User: The target is a rhodanese-related sulfurtransferase from Hymenobacter.

Target sequence: MEILAWLQAWYVARCDGEWEFREGIKLLSVSNPGWSVEINVSDTPLEDARIPLTQFHQSATDWYGYFLEDALFVGSGDPAKLEIILQVFRSLIEDSLPVASSATGS

Starting minibinder: DDESERLYRKMMNGELSSEEIEEYMEIVLDIMEELEYIAKNSKSKEERQDARRKYMMDSIEYMDAEEKLEEILAKEAQ

The predicted pose of the binder on its target:
């Protein structure tokens, strides 16, 4: 599945009348220049996950990074890195899918 | 910080000496240490998230400075 179509399908699945009011997805250009991606992962299997800052820097024009903390996925990268950041997010979501398909348990 | 942003842009425009780049790197490292403290200790979720965002961008700018300094020092060695 193409990454934009995947993200849209994921977003649709998150919309329950409450989650999307908490700023579900933010995609902004930044002045470095580059992209800033922020995705709310509350009410997902990633809610309590933590990924320390992970960065790839080859040059001032070839870099990206991400972290996951406090139920927020944050990614940033140079102008050519938007798709890579979204593919990282997709991989995290797909790797977190429960086998039993039950989303919550106590 | 306005001063660190001004120095960053001068550096990327080739307007800083190796000594000035080292000074910039020290400033950014001090800022990053403060941001890490906030990210670990603040009781506000928003404040922790803001600190982490800023830390990530400052870390990228620090690595840009490392690259520029290496380039200048390599030229001086030739």
């Amino acid at each position: 599945m193409e990454i934009l179509a995947w993200l849209q399908a994921w977003y649709v699945a998150r919309c329950d009348g409450e989650w999307e009011f908490r700023e579900g997805i933010k995609l902004l250009s930044v002045s470095n220049p580059g992209w800033s991606v922020e995705i709310n992962v509350s009410d997902t299997p990633l809610e309590d996950a933590r990924i320390p800052l992970t960065q790839f820097h080859q040059s001032a024009t070839d870099w990206y990074g991400y972290f996951l903390e406090d139920a927020l996925f944050v990614g940033s990268g140079d102008p050519a890195k938007l798709e890579i950041i979204l593919q990282v997010f997709r991989s995290l979501i797909e790797d977190s899918l429960p086998v039993a398909s039950s989303a919550t348990g106590s | 910080d306005d001063e660190s942003e001004r120095l960053y842009r001068k550096m990327m425009n080739g307007e800083l000496s190796s000594e000035e780049i080292e000074e910039y790197m020290e400033i950014v490292l001090d800022i990053m240490e403060e941001l890490e403290y906030i990210a670990k200790n603040s009781k506000s979720k928003e404040e922790r998230q803001d600190a982490r965002r800023k830390y990530m961008m400052d870390s990228i700018e620090y690595m840009d400075a490392e690259e520029k300094l290496e380039e200048i020092l390599a030229k001086e060695a030739q």

All structures and outcomes here are model predictions, untested by experiment.

Any binding penalty from the binder mutations I60Y and E67S?

Reply: Yes, a predicted penalty. On binder helix 3, I60 rests against the target's H57 and W63. Tyrosine adds contacts with Q55 and Y64, plus hydrogen bonds to the target backbone, while S67 loses touch with the target's S59. Despite tyrosine's extra contacts, the starting design remains the current lead.

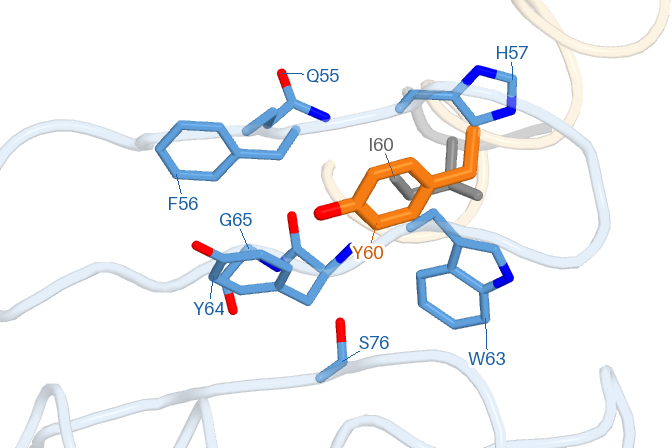
I60Y near the target's Q55, H57, W63 and Y64, with the old side chain gray, the new one orange and target residues blue. Throughout, dashed lines are the polar contacts of just the one model drawn; the text follows the consensus of the predictions, so the two can differ.

User: R52W with E67Q: good idea or bad idea for binding?

Reply: Neither; predicted binding holds steady, so the lead stays. Tryptophan keeps arginine's packing on the target's F67 and E69. It gives up a salt bridge to E69 but also removes a positive charge near the target's R50, perhaps an even trade. Q67 hydrogen-bonds to the target's Q58 backbone.

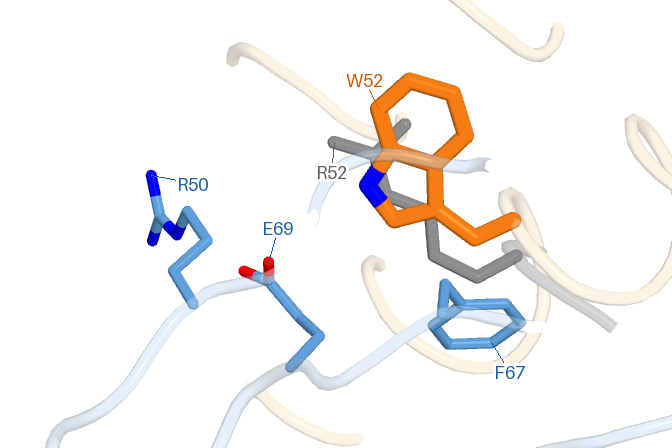
R52W beside the target's R50, F67 and E69.

User: Could you check whether R53K with M63F gives the target a stronger partner?

Reply: Yes, a stronger one in the model, and it becomes the current lead. Lysine keeps arginine's salt bridge to the target's E38 and adds packing against E38, F67 and V74. F63 replaces methionine against the target's H57, plausibly a good ring-to-ring fit. Binder R52 also gains a salt bridge to the target's D70. Either mutation could be responsible.

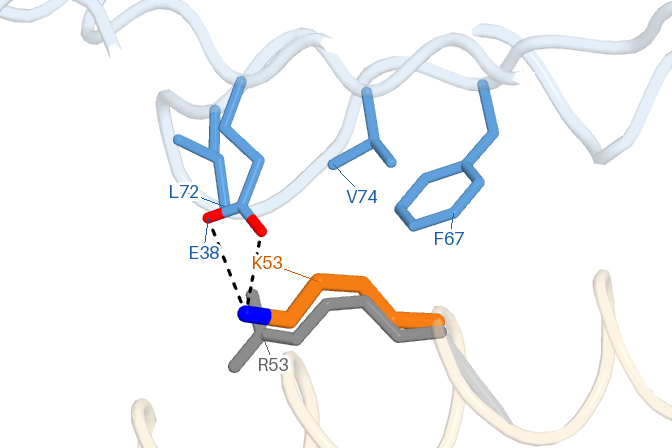
R53K among the target's E38, F67 and V74.

User: What's the likely effect of Y55A and F63S?

Reply: Likely a loss in binding, the model predicts. Alanine cannot reach the target's L53 as tyrosine does. S63 still touches the target's H57 and adds a hydrogen bond to Q55, but that probably cannot make up for two missing aromatic rings.

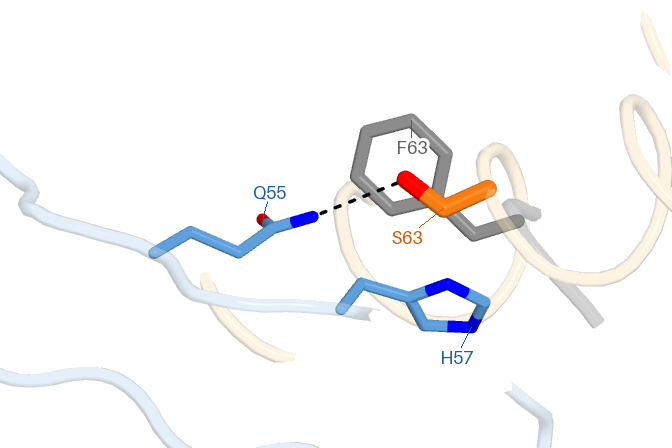
F63S near the target's Q55 and H57.

User: Any binding penalty from Y55R and S59G?

Reply: None predicted, and no bonus either, so the lead stands. R55 only grazes the target's L53, and glycine gives up serine's hydrogen bond to the target's Q55. New hydrogen bonds may compensate: binder Y8 to the target's N32, and the binder's M56 backbone to Q55.

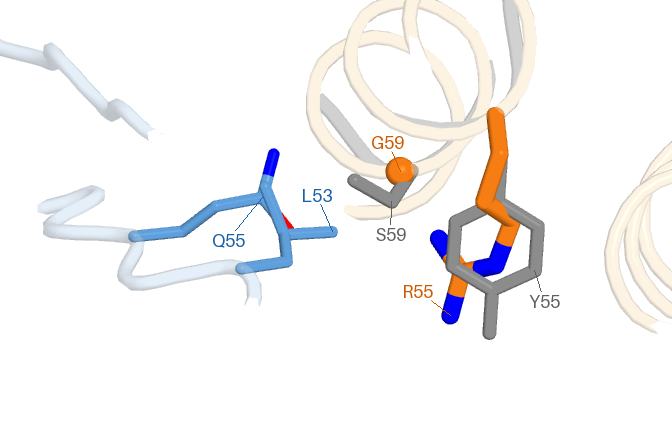
Y55R and S59G beside the target's L53 and Q55.

User: Y8K plus F63Y: good idea or bad?

Reply: Bad; predicted binding drops. Position 8, on helix 1, merely brushes the target's N32 either way, and Y63 meets the target's H57 as phenylalanine does. The cost may be indirect, since binder K53, M56 and I60 lose packing on the target's F67, G65 and H57, respectively.

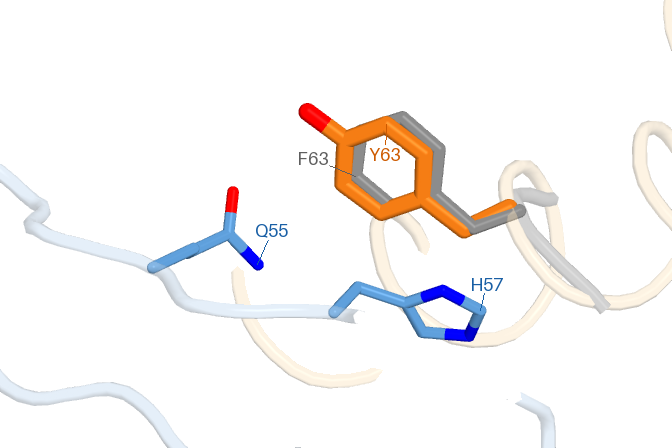
F63Y near the target's Q55 and H57.

User: Do Q49K and M57V make a stronger partner than the current lead?

Reply: No, a weaker one by prediction. Lysine abandons glutamine's hydrogen bond to the target's D70 backbone for a salt bridge with E38, possibly competing with binder K53, which loses its packing there. The shorter V57 loses methionine's contact with the target's W63.

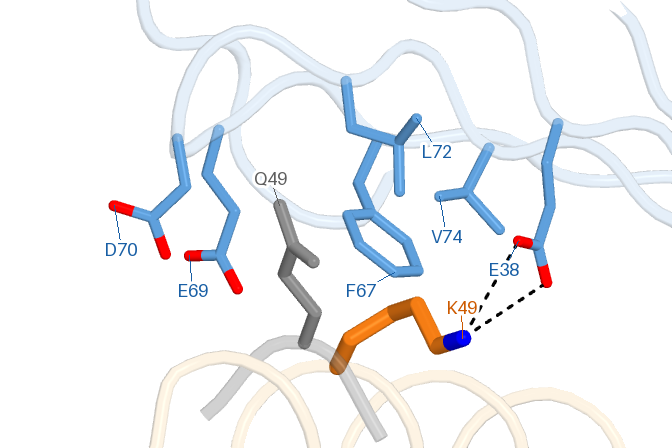
Q49K among the target's E38, D70, L72 and V74.

User: What should I expect from M12G and Q49R?

Reply: A large loss in binding is predicted. R49 still lies against the target's L72 but loses glutamine's packing and backbone hydrogen bond at D70. M12 hardly reaches the target's A60, though glycine could destabilize the binder's first helix.

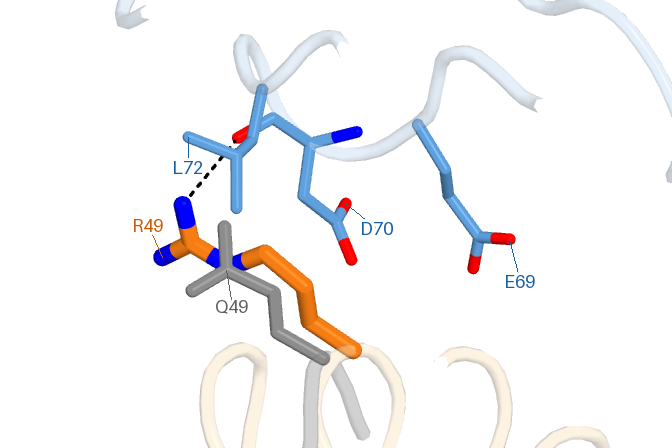
Q49R near the target's D70 and L72.

User: Is there a binding penalty for R52M and E67L?

Reply: Neither a penalty nor a bonus is predicted, and the lead is unchanged. M52 keeps contact with the target's F67 while losing salt bridges to E69 and D70, suggesting those are dispensable. L67 trades glutamate's contacts with the target's S59 and A60 for packing on H57.

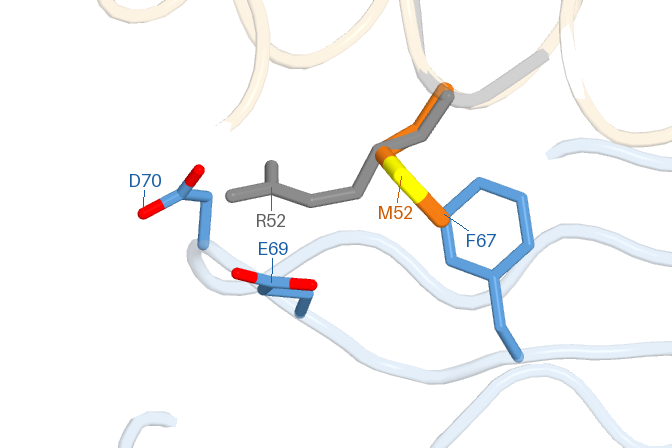
R52M beside the target's F67, E69 and D70.

User: K53R and M57I: good or bad for binding?

Reply: Bad; predicted affinity falls sharply. Restoring arginine preserves the salt bridge to the target's E38 but loses lysine's packing on E38, F67 and V74. I57 only skims the target's W63, so its branched shape may substitute poorly for flexible methionine.

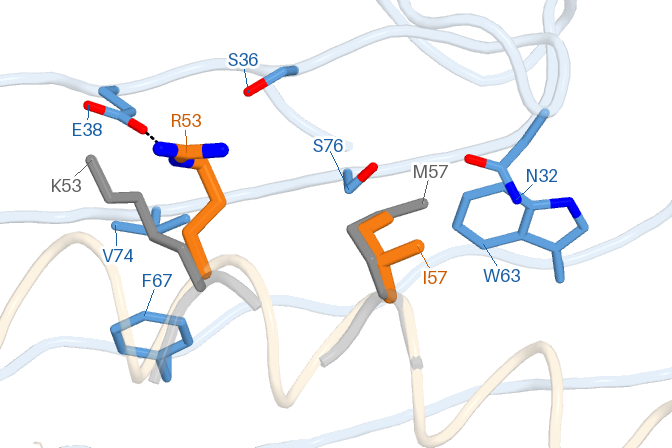
K53R and M57I near the target's E38, W63, F67 and V74.

User: Could you check whether R52F with M56L makes a stronger partner?

Reply: No, a far weaker one in the model. In the lead, R52 contacts the target's F67, E69 and D70, while M56 covers L53, G65, F67 and S76. The mutant has no reliable bound structure, so contacts cannot explain the drop. Position 52's earlier tolerance casts suspicion on M56L, without isolating it.

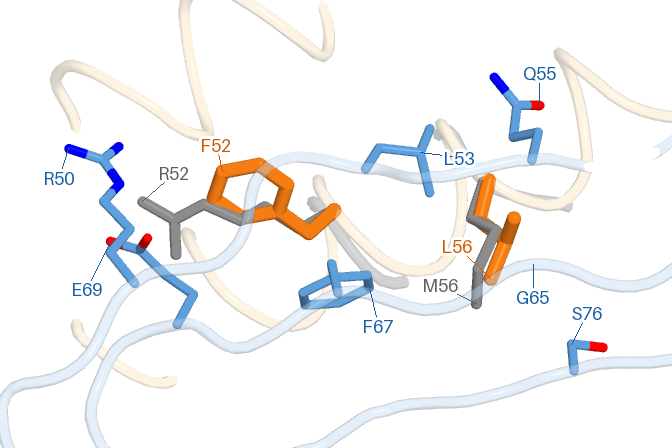
R52F and M56L with the target's L53, G65, F67, E69 and S76.

User: What's the likely effect of R48H and D64E?

Reply: Likely a loss in predicted binding. H48 exchanges arginine's salt bridge to the target's D70 for a hydrogen bond to E69. E64, one carbon longer than aspartate, still touches the target's A60 but loses the hydrogen bond to H57. Binder R52 also loses its bridge to the target's D70.

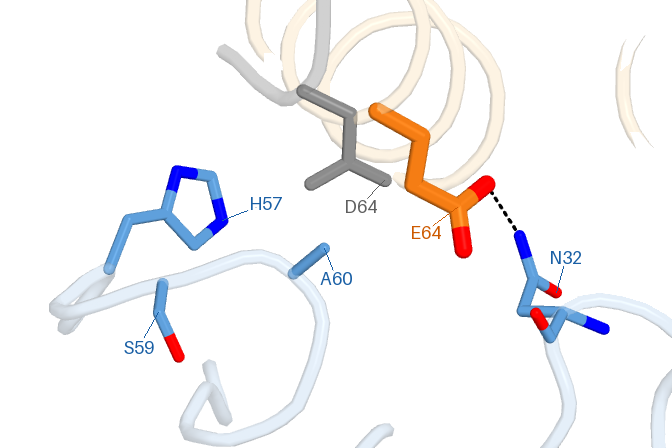
D64E near the target's H57 and A60.

User: Any penalty from R48L and S59K?

Reply: Yes, a large predicted penalty. Leucine cannot form arginine's salt bridge to the target's D70, and lysine is much longer than the serine that hydrogen-bonds to the target's Q55. The model cannot place this binder with confidence, so the cause stays uncertain.

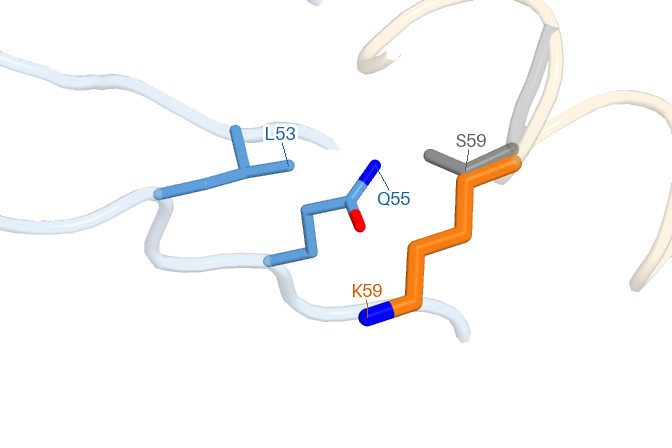
S59K beside the target's L53 and Q55.

User: M57I with I60L: good idea or bad idea?

Reply: Bad, with a steep drop in predicted binding. I57 loses methionine's hold on the target's W63, while L60 keeps W63 but loses isoleucine's contact with H57. Both designs containing M57I fare much worse, though each includes a second mutation.

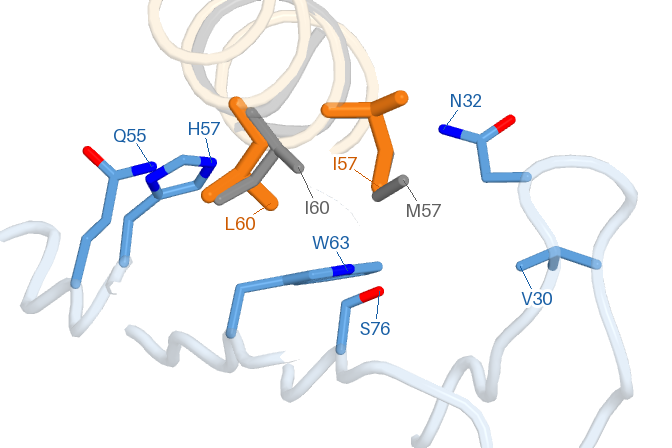
M57I and I60L near the target's N32, H57, W63 and S76.

User: Do M56F and I60V give the target a stronger partner?

Reply: Yes, a stronger predicted partner, and both carry into the new lead. F56 meets the same target residues as methionine, L53, G65, F67 and S76, and its flat ring may cover these strands better, especially where glycine leaves room. The smaller V60 keeps the target's W63 but releases H57, and binder K53 loses contact with the target's F67. The contacts alone don't explain the gain.

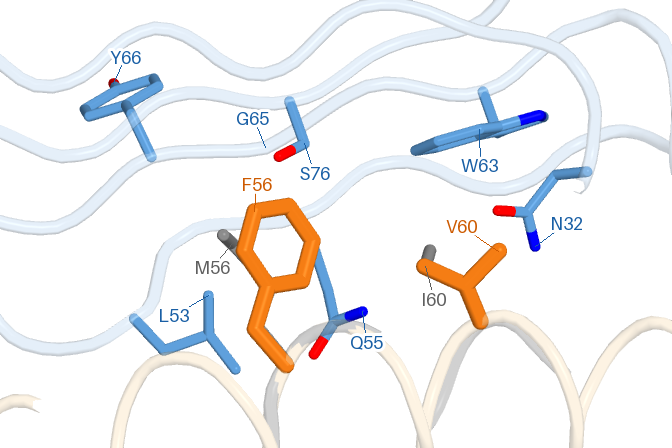
M56F and I60V against the target's L53, W63, G65 and S76.

User: What's the likely effect of F56L and V60K?

Reply: Likely a large loss in modelled binding. L56 keeps the target's L53, F67 and S76 but leaves G65 uncovered. K60 adds hydrogen bonds to the target's N32 and A60 backbone, yet brings a charge against W63, where nonpolar valine probably fits better.

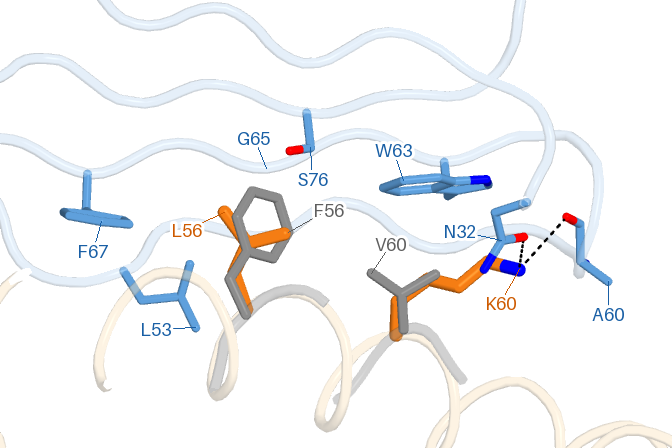
F56L and V60K near the target's N32, A60, W63, G65 and F67.

User: Which design is best overall, and what does this target want?

Reply: The best carries R53K, M56F, I60V and M63F. It is predicted to bind far better than the start, with a confidently modelled interface.

Final sequence: DDESERLYRKMMNGELSSEEIEEYMEIVLDIMEELEYIAKNSKSKEERQDARKKYFMDSVEYFDAEEKLEEILAKEAQ

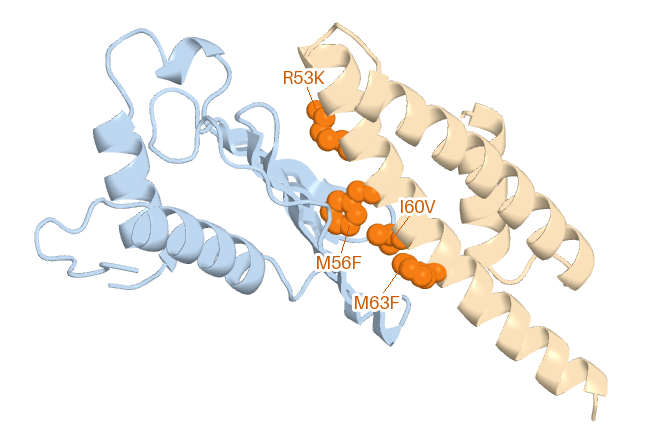
The final complex, with the target pale blue, the binder pale orange and the side chains changed from the start as orange spheres.

The predictions favor a helix laying nonpolar side chains across the target's strands: F56 over the target's L53, G65, F67 and S76, compact V60 on its W63, and F63 on its H57. Binder K53 suits the target's E38 and V74 by combining charge with packing. Toward the ends, they favor keeping R48 and Q49 at the target's D70, and D64 at its H57. Positions 52 and 67 look more tolerant.

They disfavor leucine at binder position 56, valine or isoleucine at 57, lysine at 59, positive charge at 49, and tyrosine, leucine or lysine at 60. Every mutation comes paired with another, so these individual preferences remain inferences.